Target, an immunity protein 45 domain-containing protein from Mitsuaria sp. 7 (possibly a single domain of it): MKLIDLPGNVVQIGSIMRVPTVYTYRGDWYPEAIVDLLVFNAQGFSKESATGMIAITGYKAGLINVIFPLASKPAQQFGLSKQWLIDKWTEWVYPAGNVQDVWIRLESQVLEMPDGSVPVPID

Starting nanobody: QVQLVESGGGLVQAGGSLKVSCAASGREIIFPLMAWFRQAPGKEREFVSGIFLEGITDYADSVKGRFTISRDNTKNTVSLQMDSLKPEDTAVYYCAASPSSFDSIGDPRGYRYWGQGTQVTVSS

This is the structural model for those sequences.
């Protein structure tokens, strides 16, 4: 779904945003098809840090894209405020982009256990 | 308010070395991307070197092998060690920082915060 159409005000940790981008090469501007960003808990980086986003596609995959300040937190729970993110998109995330073109998926894909598998107990 | 302050510029002979440094003040903010740009009189500002939070670096071809960028994430500082300096390295060197690493490392439009610059002069 579009980020702007997400119900409620909380972007949850583990959400994946898909962002159309541009980049420069040899002085010319190019669209870089798509960059996917994972929302993660960044509180360990400083006492002013809340959530962040890490790139999971493209040549920057595995690099932290942004660490958001405490002001980005929703009032009553840990996460990323959707309204704060929309309001601060050009300041904090992507000045050349439009937040209305951002897509979001609220759940990461995980490998499913094979049929008939039994969880291994933690001893 | 975030403010970037450069230091360590000066006059040096060709073939010499110089280190410039930049510190962020005002707030504890973590910058995924920090960089050095330079501007010589009558020329456009150009990318010199950049560094990601994770320590990955990039360099303009004209300085590759002579300059080394580094950062101290605990102090939110970035430094540029400049060796084998040439007269064409003479410029005002600007520290830059971005709250995100979304834009190309060499694109000045991707940097939200800029220092006032420090003069580096290389005599022949």
């Amino acid at each position: 779904m579009k980020l702007i159409d997400l119900p409620g005000n909380v972007v949850q940790i583990g959400s994946i945003m898909r962002v159309p981008t541009v980049y420069t090469y040899r002085g010319d501007w190019y669209p870089e098809a798509i960059v996917d960003l994972l929302v993660f808990n960044a509180q360990g980086f400083s006492k002013e840090s809340a959530t962040g986003m890490i790139a999971i596609t493209g040549y920057k995959a595995g690099l932290i894209n942004v660490i958001f300040p405490l002001a980005s937190k929703p009032a009553q729970q840990f996460g990323l405020s959707k309204q704060w993110l929309i309001d601060k998109w050009t300041e904090w995330v992507y000045p050349a982009g439009n937040v209305q073109d951002v897509w979001i998926r609220l759940e990461s894909q995980v490998l499913e256990m094979p049929d008939g598998s039994v969880p291994v107990p933690i001893d | 308010q975030v403010q970037l302050v450069e230091s360590g510029g000066g006059l040096v002979q060709a073939g010499g070395s110089l280190k410039v440094s930049c510190a962020a003040s005002g707030r504890e903010i973590i910058f995924p991307l920090m960089a050095w740009f330079r501007q010589a009189p009558g020329k456009e500002r150009e990318f010199v070197s950049g560094i990601f939070l994770e320590g990955i670096t990039d360099y303009a071809d004209s300085v590759k092998g002579r300059f080394t960028i580094s950062r101290d994430n605990t102090k939110n500082t970035v430094s540029l060690q400049m060796d084998s300096l040439k007269p064409e390295d003479t410029a005002v060197y600007y520290c830059a920082a971005s709250p995100s690493s979304f834009d190309s490392i060499g694109d000045p439009r991707g940097y939200r915060y800029w220092g006032q610059g420090t003069q580096v002069t290389v005599s022949s």

The site centred on the target's Leu63 to Ile67, a mostly hydrophobic stretch running from a loop into a strand. Around it lay Lys60, a helix carrying Glu91, Trp92 and Val93, a nonpolar patch including Val19, Leu37 and Tyr94, a loop from Tyr23 to Gly27, and the region from Phe45 to Ser49. Numbering is sequential along each chain and follows no antibody scheme. Every structure and binding effect here was predicted by computer, and none was measured. Each candidate was built on the best design so far, called the template, and compared with it.

The first candidate changed Ser100 to Tyr and Ser104 to Gly in the binder's CDR3. Ser100 had rested against the target's Val66 and Val93 and hydrogen bonded to the Val93 backbone, while Ser104 only grazed Thr24. The pair was predicted to bind worse and was dropped. The tyrosine reached Trp92, Val93 and Pro95 but lacked the hydrogen bond. That loss may have mattered, although the glycine could also have loosened the loop.

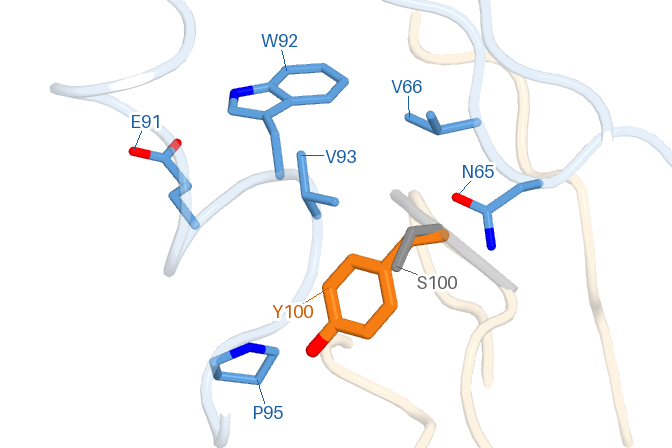
Ser100 to Tyr near Trp92, Val93 and Pro95, with the old side chain gray, the new one orange and these target residues blue. Only one of the repeated predictions is pictured each time, with dashes for its possible hydrogen bonds; the text goes by what most predictions agree on, which may be fewer bonds.

In CDR1, Pro32 to Ile replaced a residue that packed only against the target's Asn65. This was predicted to be beneficial, and the candidate became the template. Ile32 covered Ile64, Asn65 and Val66, and the wider nonpolar contact probably outweighed a lost hydrogen bond from the binder's Ser101 to the Ile64 backbone.

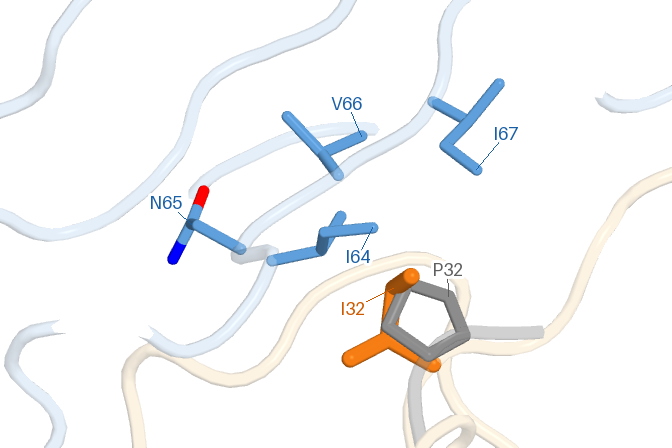
Pro32 to Ile beside target residues Ile64 through Ile67.

Next came Pro99 to Lys in CDR3, where the proline had leaned on the target's Trp92. The change was predicted to be neutral and was not kept. The lysine held on to Trp92 and added a salt bridge to Glu91 and a hydrogen bond to its backbone, but the binder's Ile29 came off Trp92. The gains and the loss may have cancelled.

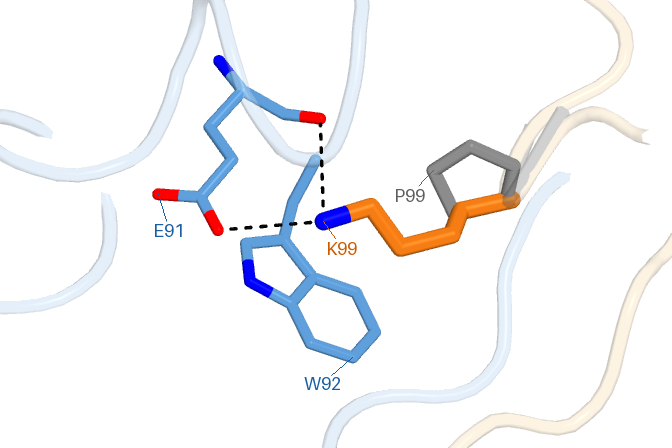
Pro99 to Lys with the target's Glu91 and Trp92.

Pro99 to Val put a different side chain at the same Trp92 contact. Predicted binding was about the same, so the template stood. Valine packed against Trp92, and the binder's Ile29 again lost that contact. Since valine matched lysine without a salt bridge, the charge pair seemed to be worth little here.

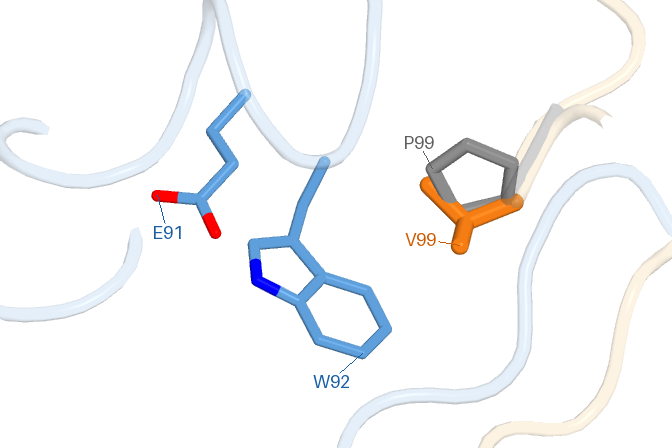
Pro99 to Val with the target's Glu91 and Trp92.

Asp107 to Ser altered a CDR3 residue that just brushed the target's Thr24. It made no real difference to predicted binding and was left behind. The serine was equally marginal, suggesting that this position contributed little to the interface.

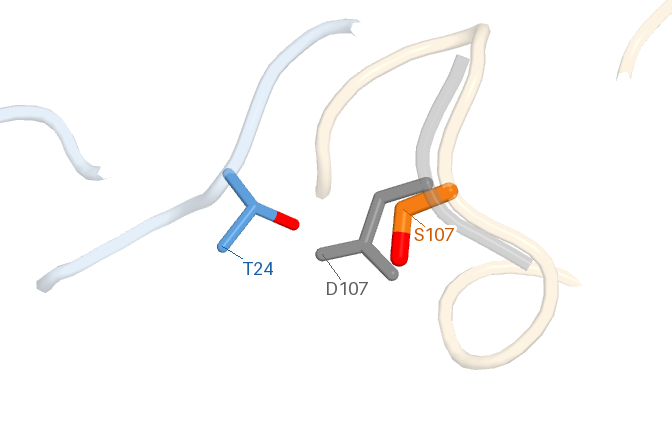
Asp107 to Ser near the target's Thr24.

Another candidate combined Ile30 to Trp with Ser101 to Gln. Ile30 had packed against the target's Ile67, and Ser101 had used its backbone to hydrogen bond with Lys60 and Asn65. Together the changes were predicted to be deleterious. Yet those contacts survived, the tryptophan added Phe45, Ser46 and Ser49, and the glutamine added a hydrogen bond to the Ile64 backbone. The contacts did not explain the result, and neither change was kept.

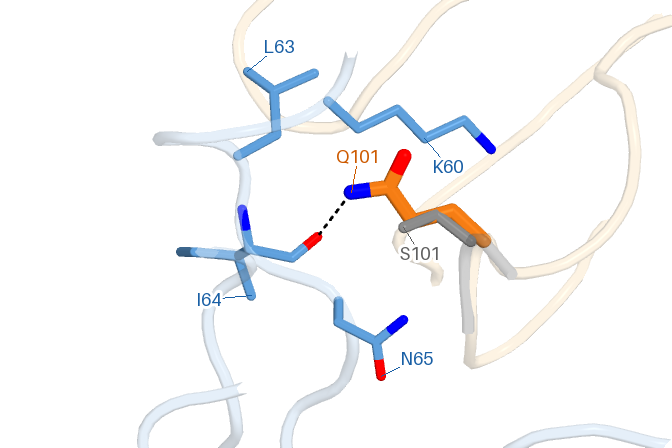
Ser101 to Gln among the target's Lys60, Leu63, Ile64 and Asn65.

Ile30 to Ser was then paired with Glu54 to Trp in CDR2. Ile30 had supplied the contact with the target's Ile67, while Glu54 had lain against Leu63 and hydrogen bonded to the Ile64 backbone. This candidate was predicted to bind far worse. It could not be placed reliably on the target, so there were no new contacts to read. Lost hydrophobic packing at 30 and a bulky ring at 54 were both plausible causes.

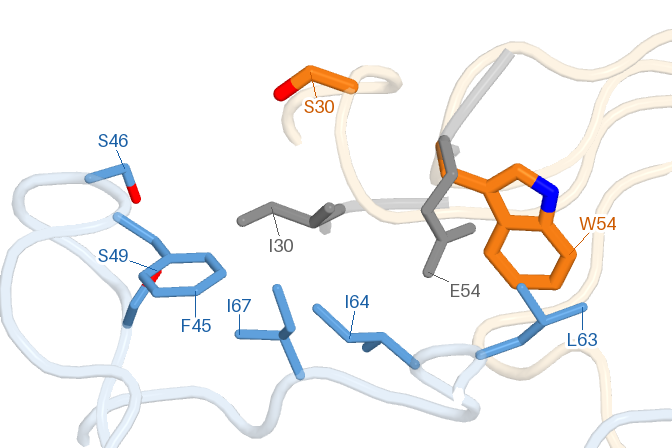
Glu54 to Trp and Ile30 to Ser, with target residues including Phe45, Leu63, Ile64 and Ile67.

Ile32 to Lys exchanged the side chain spanning the target's Ile64, Asn65 and Val66. The prediction was strongly deleterious, and Ile32 stayed. No trustworthy bound arrangement emerged, probably because a charge is costly to bury against such a nonpolar surface.

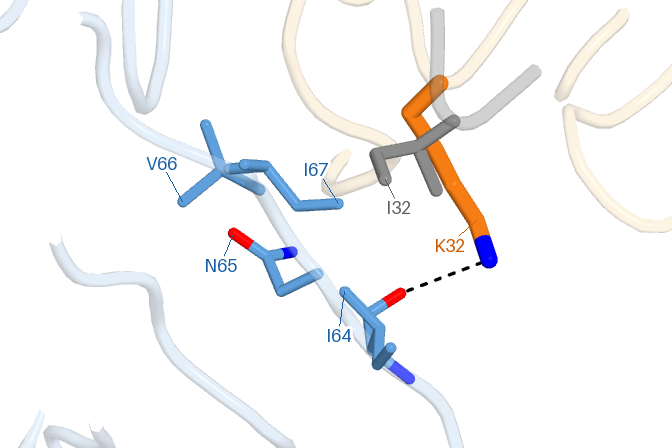
Ile32 to Lys beside target residues Ile64 through Ile67.

Phe102 to Leu shrank a CDR3 residue nestled among the target's Val19, Thr21, Val35, Leu37, Asn65, Val93 and Tyr94, with its backbone hydrogen bonded to Lys60. The candidate was predicted to bind about as well as the template, which was retained. Leucine kept only Val19, Thr21, Val35 and Tyr94, so partly filling this patch with a hydrophobic group was apparently enough.

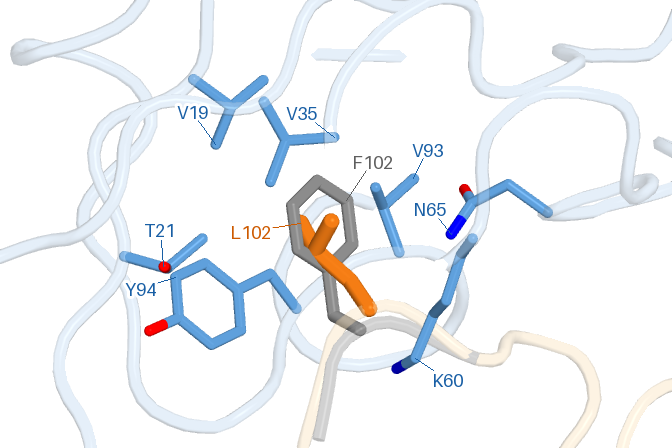
Phe102 to Leu among target residues including Val19, Thr21, Val35 and Tyr94.

Ser101 to Tyr revisited the residue whose backbone bonded to the target's Lys60 and Asn65. Predicted binding got worse. The tyrosine packed against Lys60 and Leu63 and still bonded to Asn65, but the Lys60 hydrogen bond disappeared, and the binder's Phe52, Glu54 and Ile56 all lost Leu63. The ring seemed to have won its place by displacing CDR2.

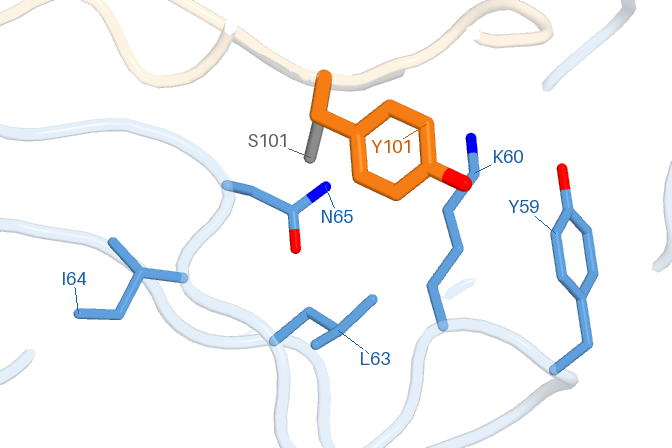
Ser101 to Tyr near the target's Lys60, Leu63 and Asn65.

Pro99 to Lys returned, now with Ser104 to Asp. In the template, Pro99 touched the target's Trp92, and Ser104 sat against Thr24 and hydrogen bonded to its backbone. The combination was predicted to bind better, and both changes entered the template. Lys99 engaged Glu91 as before. Asp104 packed against Thr24 and Tyr25 and hydrogen bonded to Thr24 and the backbone of Arg26 and Gly27. The binder's Phe47 and Asp58 also gained contacts with that loop, and its Leu53 met Ile64. Because Lys99 alone had been neutral, the aspartate probably made the difference, though it was never tried without the lysine. A carboxylate is well suited to accepting hydrogen bonds from a loop's backbone amides.

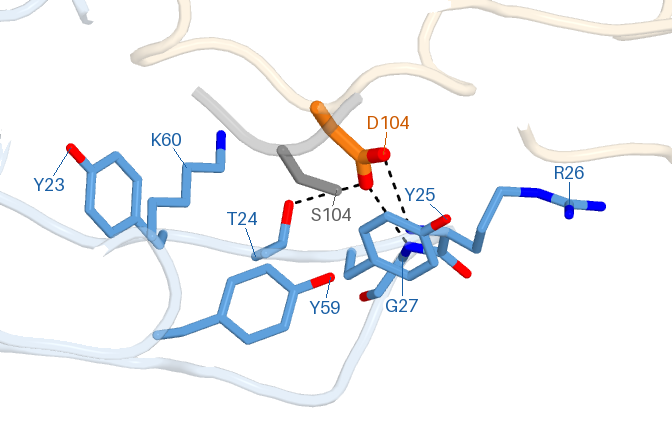
Ser104 to Asp beside the target loop from Tyr23 to Gly27.

Glu28 to Asp and Ile30 to Val each shortened a CDR1 side chain. Glu28 had made only glancing contact with the target's Glu48, Pro69 and Trp92, and Ile30 had rested on Ile67. This pair was predicted to be deleterious and was discarded. Valine still reached Ile67, but Asp28 sat close to the likewise negative Glu48, and the recently gained contacts of the binder's Phe47, Leu53 and Asp58 vanished. Repulsion may have contributed, but the two changes could not be separated.

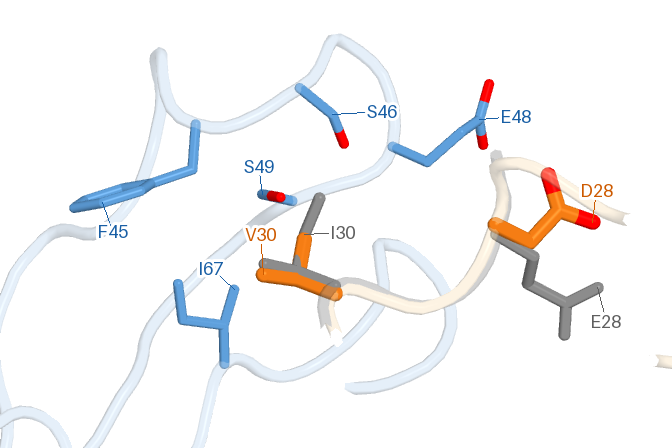
Ile30 to Val and Glu28 to Asp, with target residues including Glu48 and Ile67.

Phe31 to Leu involved a CDR1 residue with no consistent target contact. The candidate was predicted to bind worse. Leucine made no lasting contact either, but others shifted: a few formed, while the binder's Leu53 left Ile64 and its Lys99 lost the hydrogen bond to the Glu91 backbone. The phenylalanine may have supported the binder's own loops, though the contacts did not establish that.

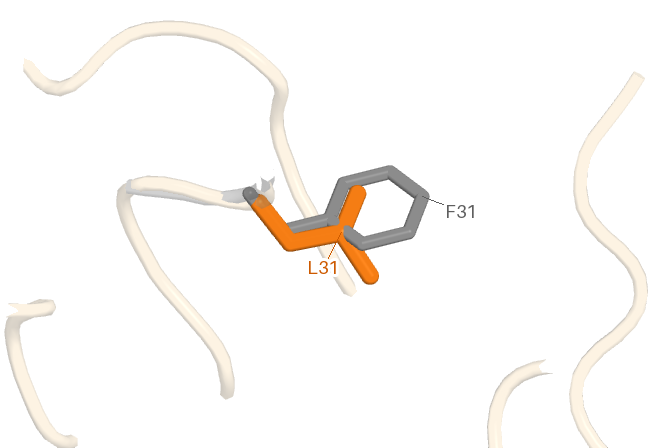
Phe31 to Leu, with no target residue near enough to be drawn.

Ser100 to Phe replaced the serine that lay against the target's Val93 and hydrogen bonded to its backbone. Binding was predicted to be far worse. The ring touched Val66, Trp92 and Val93, but the hydrogen bond was gone, and the binder's Phe47, Leu53 and Asp58 lost contacts as well. In line with the earlier tyrosine candidate, this suggested a spot suited to a small hydrogen bond donor.

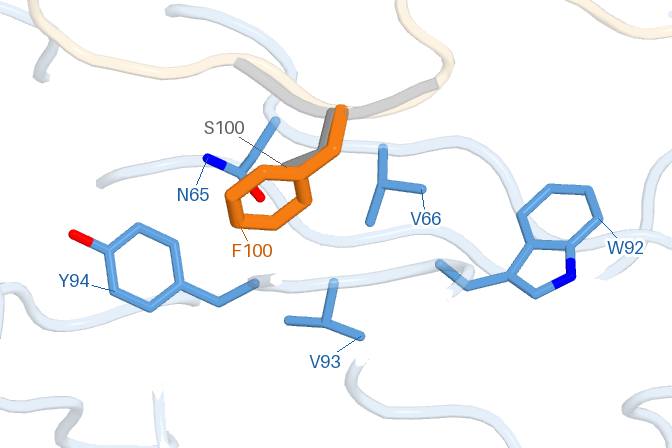
Ser100 to Phe near the target's Val66, Trp92 and Val93.

Arg27 to His was tried together with Glu54 to Phe. Arg27 had skimmed the target's Ser46 and Glu48, and Glu54 had held Leu63 and the Ile64 backbone. The pair was predicted to be strongly deleterious. His27 stayed peripheral, while Phe54 packed against Phe45 and Ile64 without the hydrogen bond, and the binder's Leu53 lost Ile64. Both candidates with an aromatic residue at 54 fared very poorly, which cast suspicion on that swap, although each carried a second change.

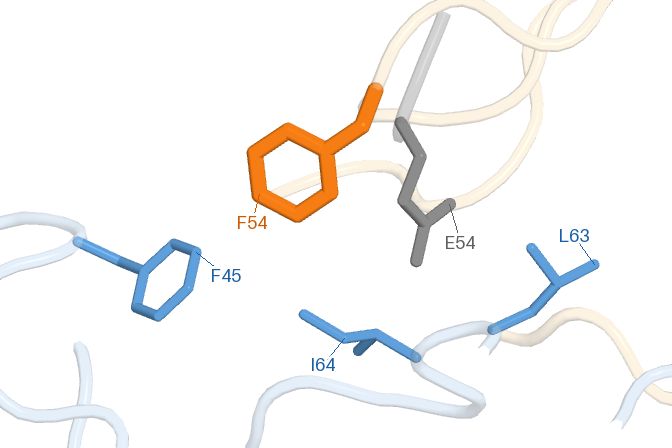
Glu54 to Phe with the target's Phe45, Leu63 and Ile64.

The best design overall carried Pro32 to Ile, Pro99 to Lys and Ser104 to Asp. It was predicted to bind far better than the starting nanobody, with moderate confidence in the modelled interface.

Its sequence: QVQLVESGGGLVQAGGSLKVSCAASGREIIFILMAWFRQAPGKEREFVSGIFLEGITDYADSVKGRFTISRDNTKNTVSLQMDSLKPEDTAVYYCAASKSSFDDIGDPRGYRYWGQGTQVTVSS

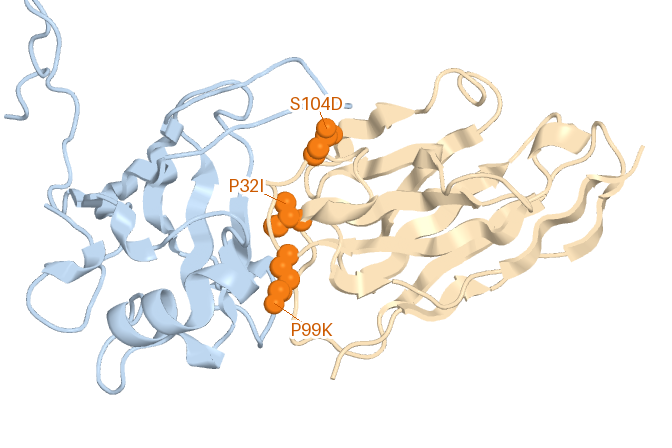
The whole final complex, with the target pale blue, the binder pale orange and the side chains that differ from the start as orange spheres.

For this target, the predictions favored a hydrophobic side chain at binder position 32 against Ile64 to Val66, a small hydroxyl at 100 for the Val93 backbone, and, alongside Lys99, an aspartate at 104 for the loop from Thr24 to Gly27. Position 102 accepted either Phe or Leu in its nonpolar patch, and 99 and 107 tolerated the changes tried. The predictions also favored keeping Ser101 small and Phe31 intact and, on the weaker evidence of paired changes, retaining Glu28, Ile30 and Glu54. They argued against a positive charge at 32 and against aromatic rings at 100, 101 and probably 54, where new packing came at the expense of hydrogen bonds and of neighbouring contacts.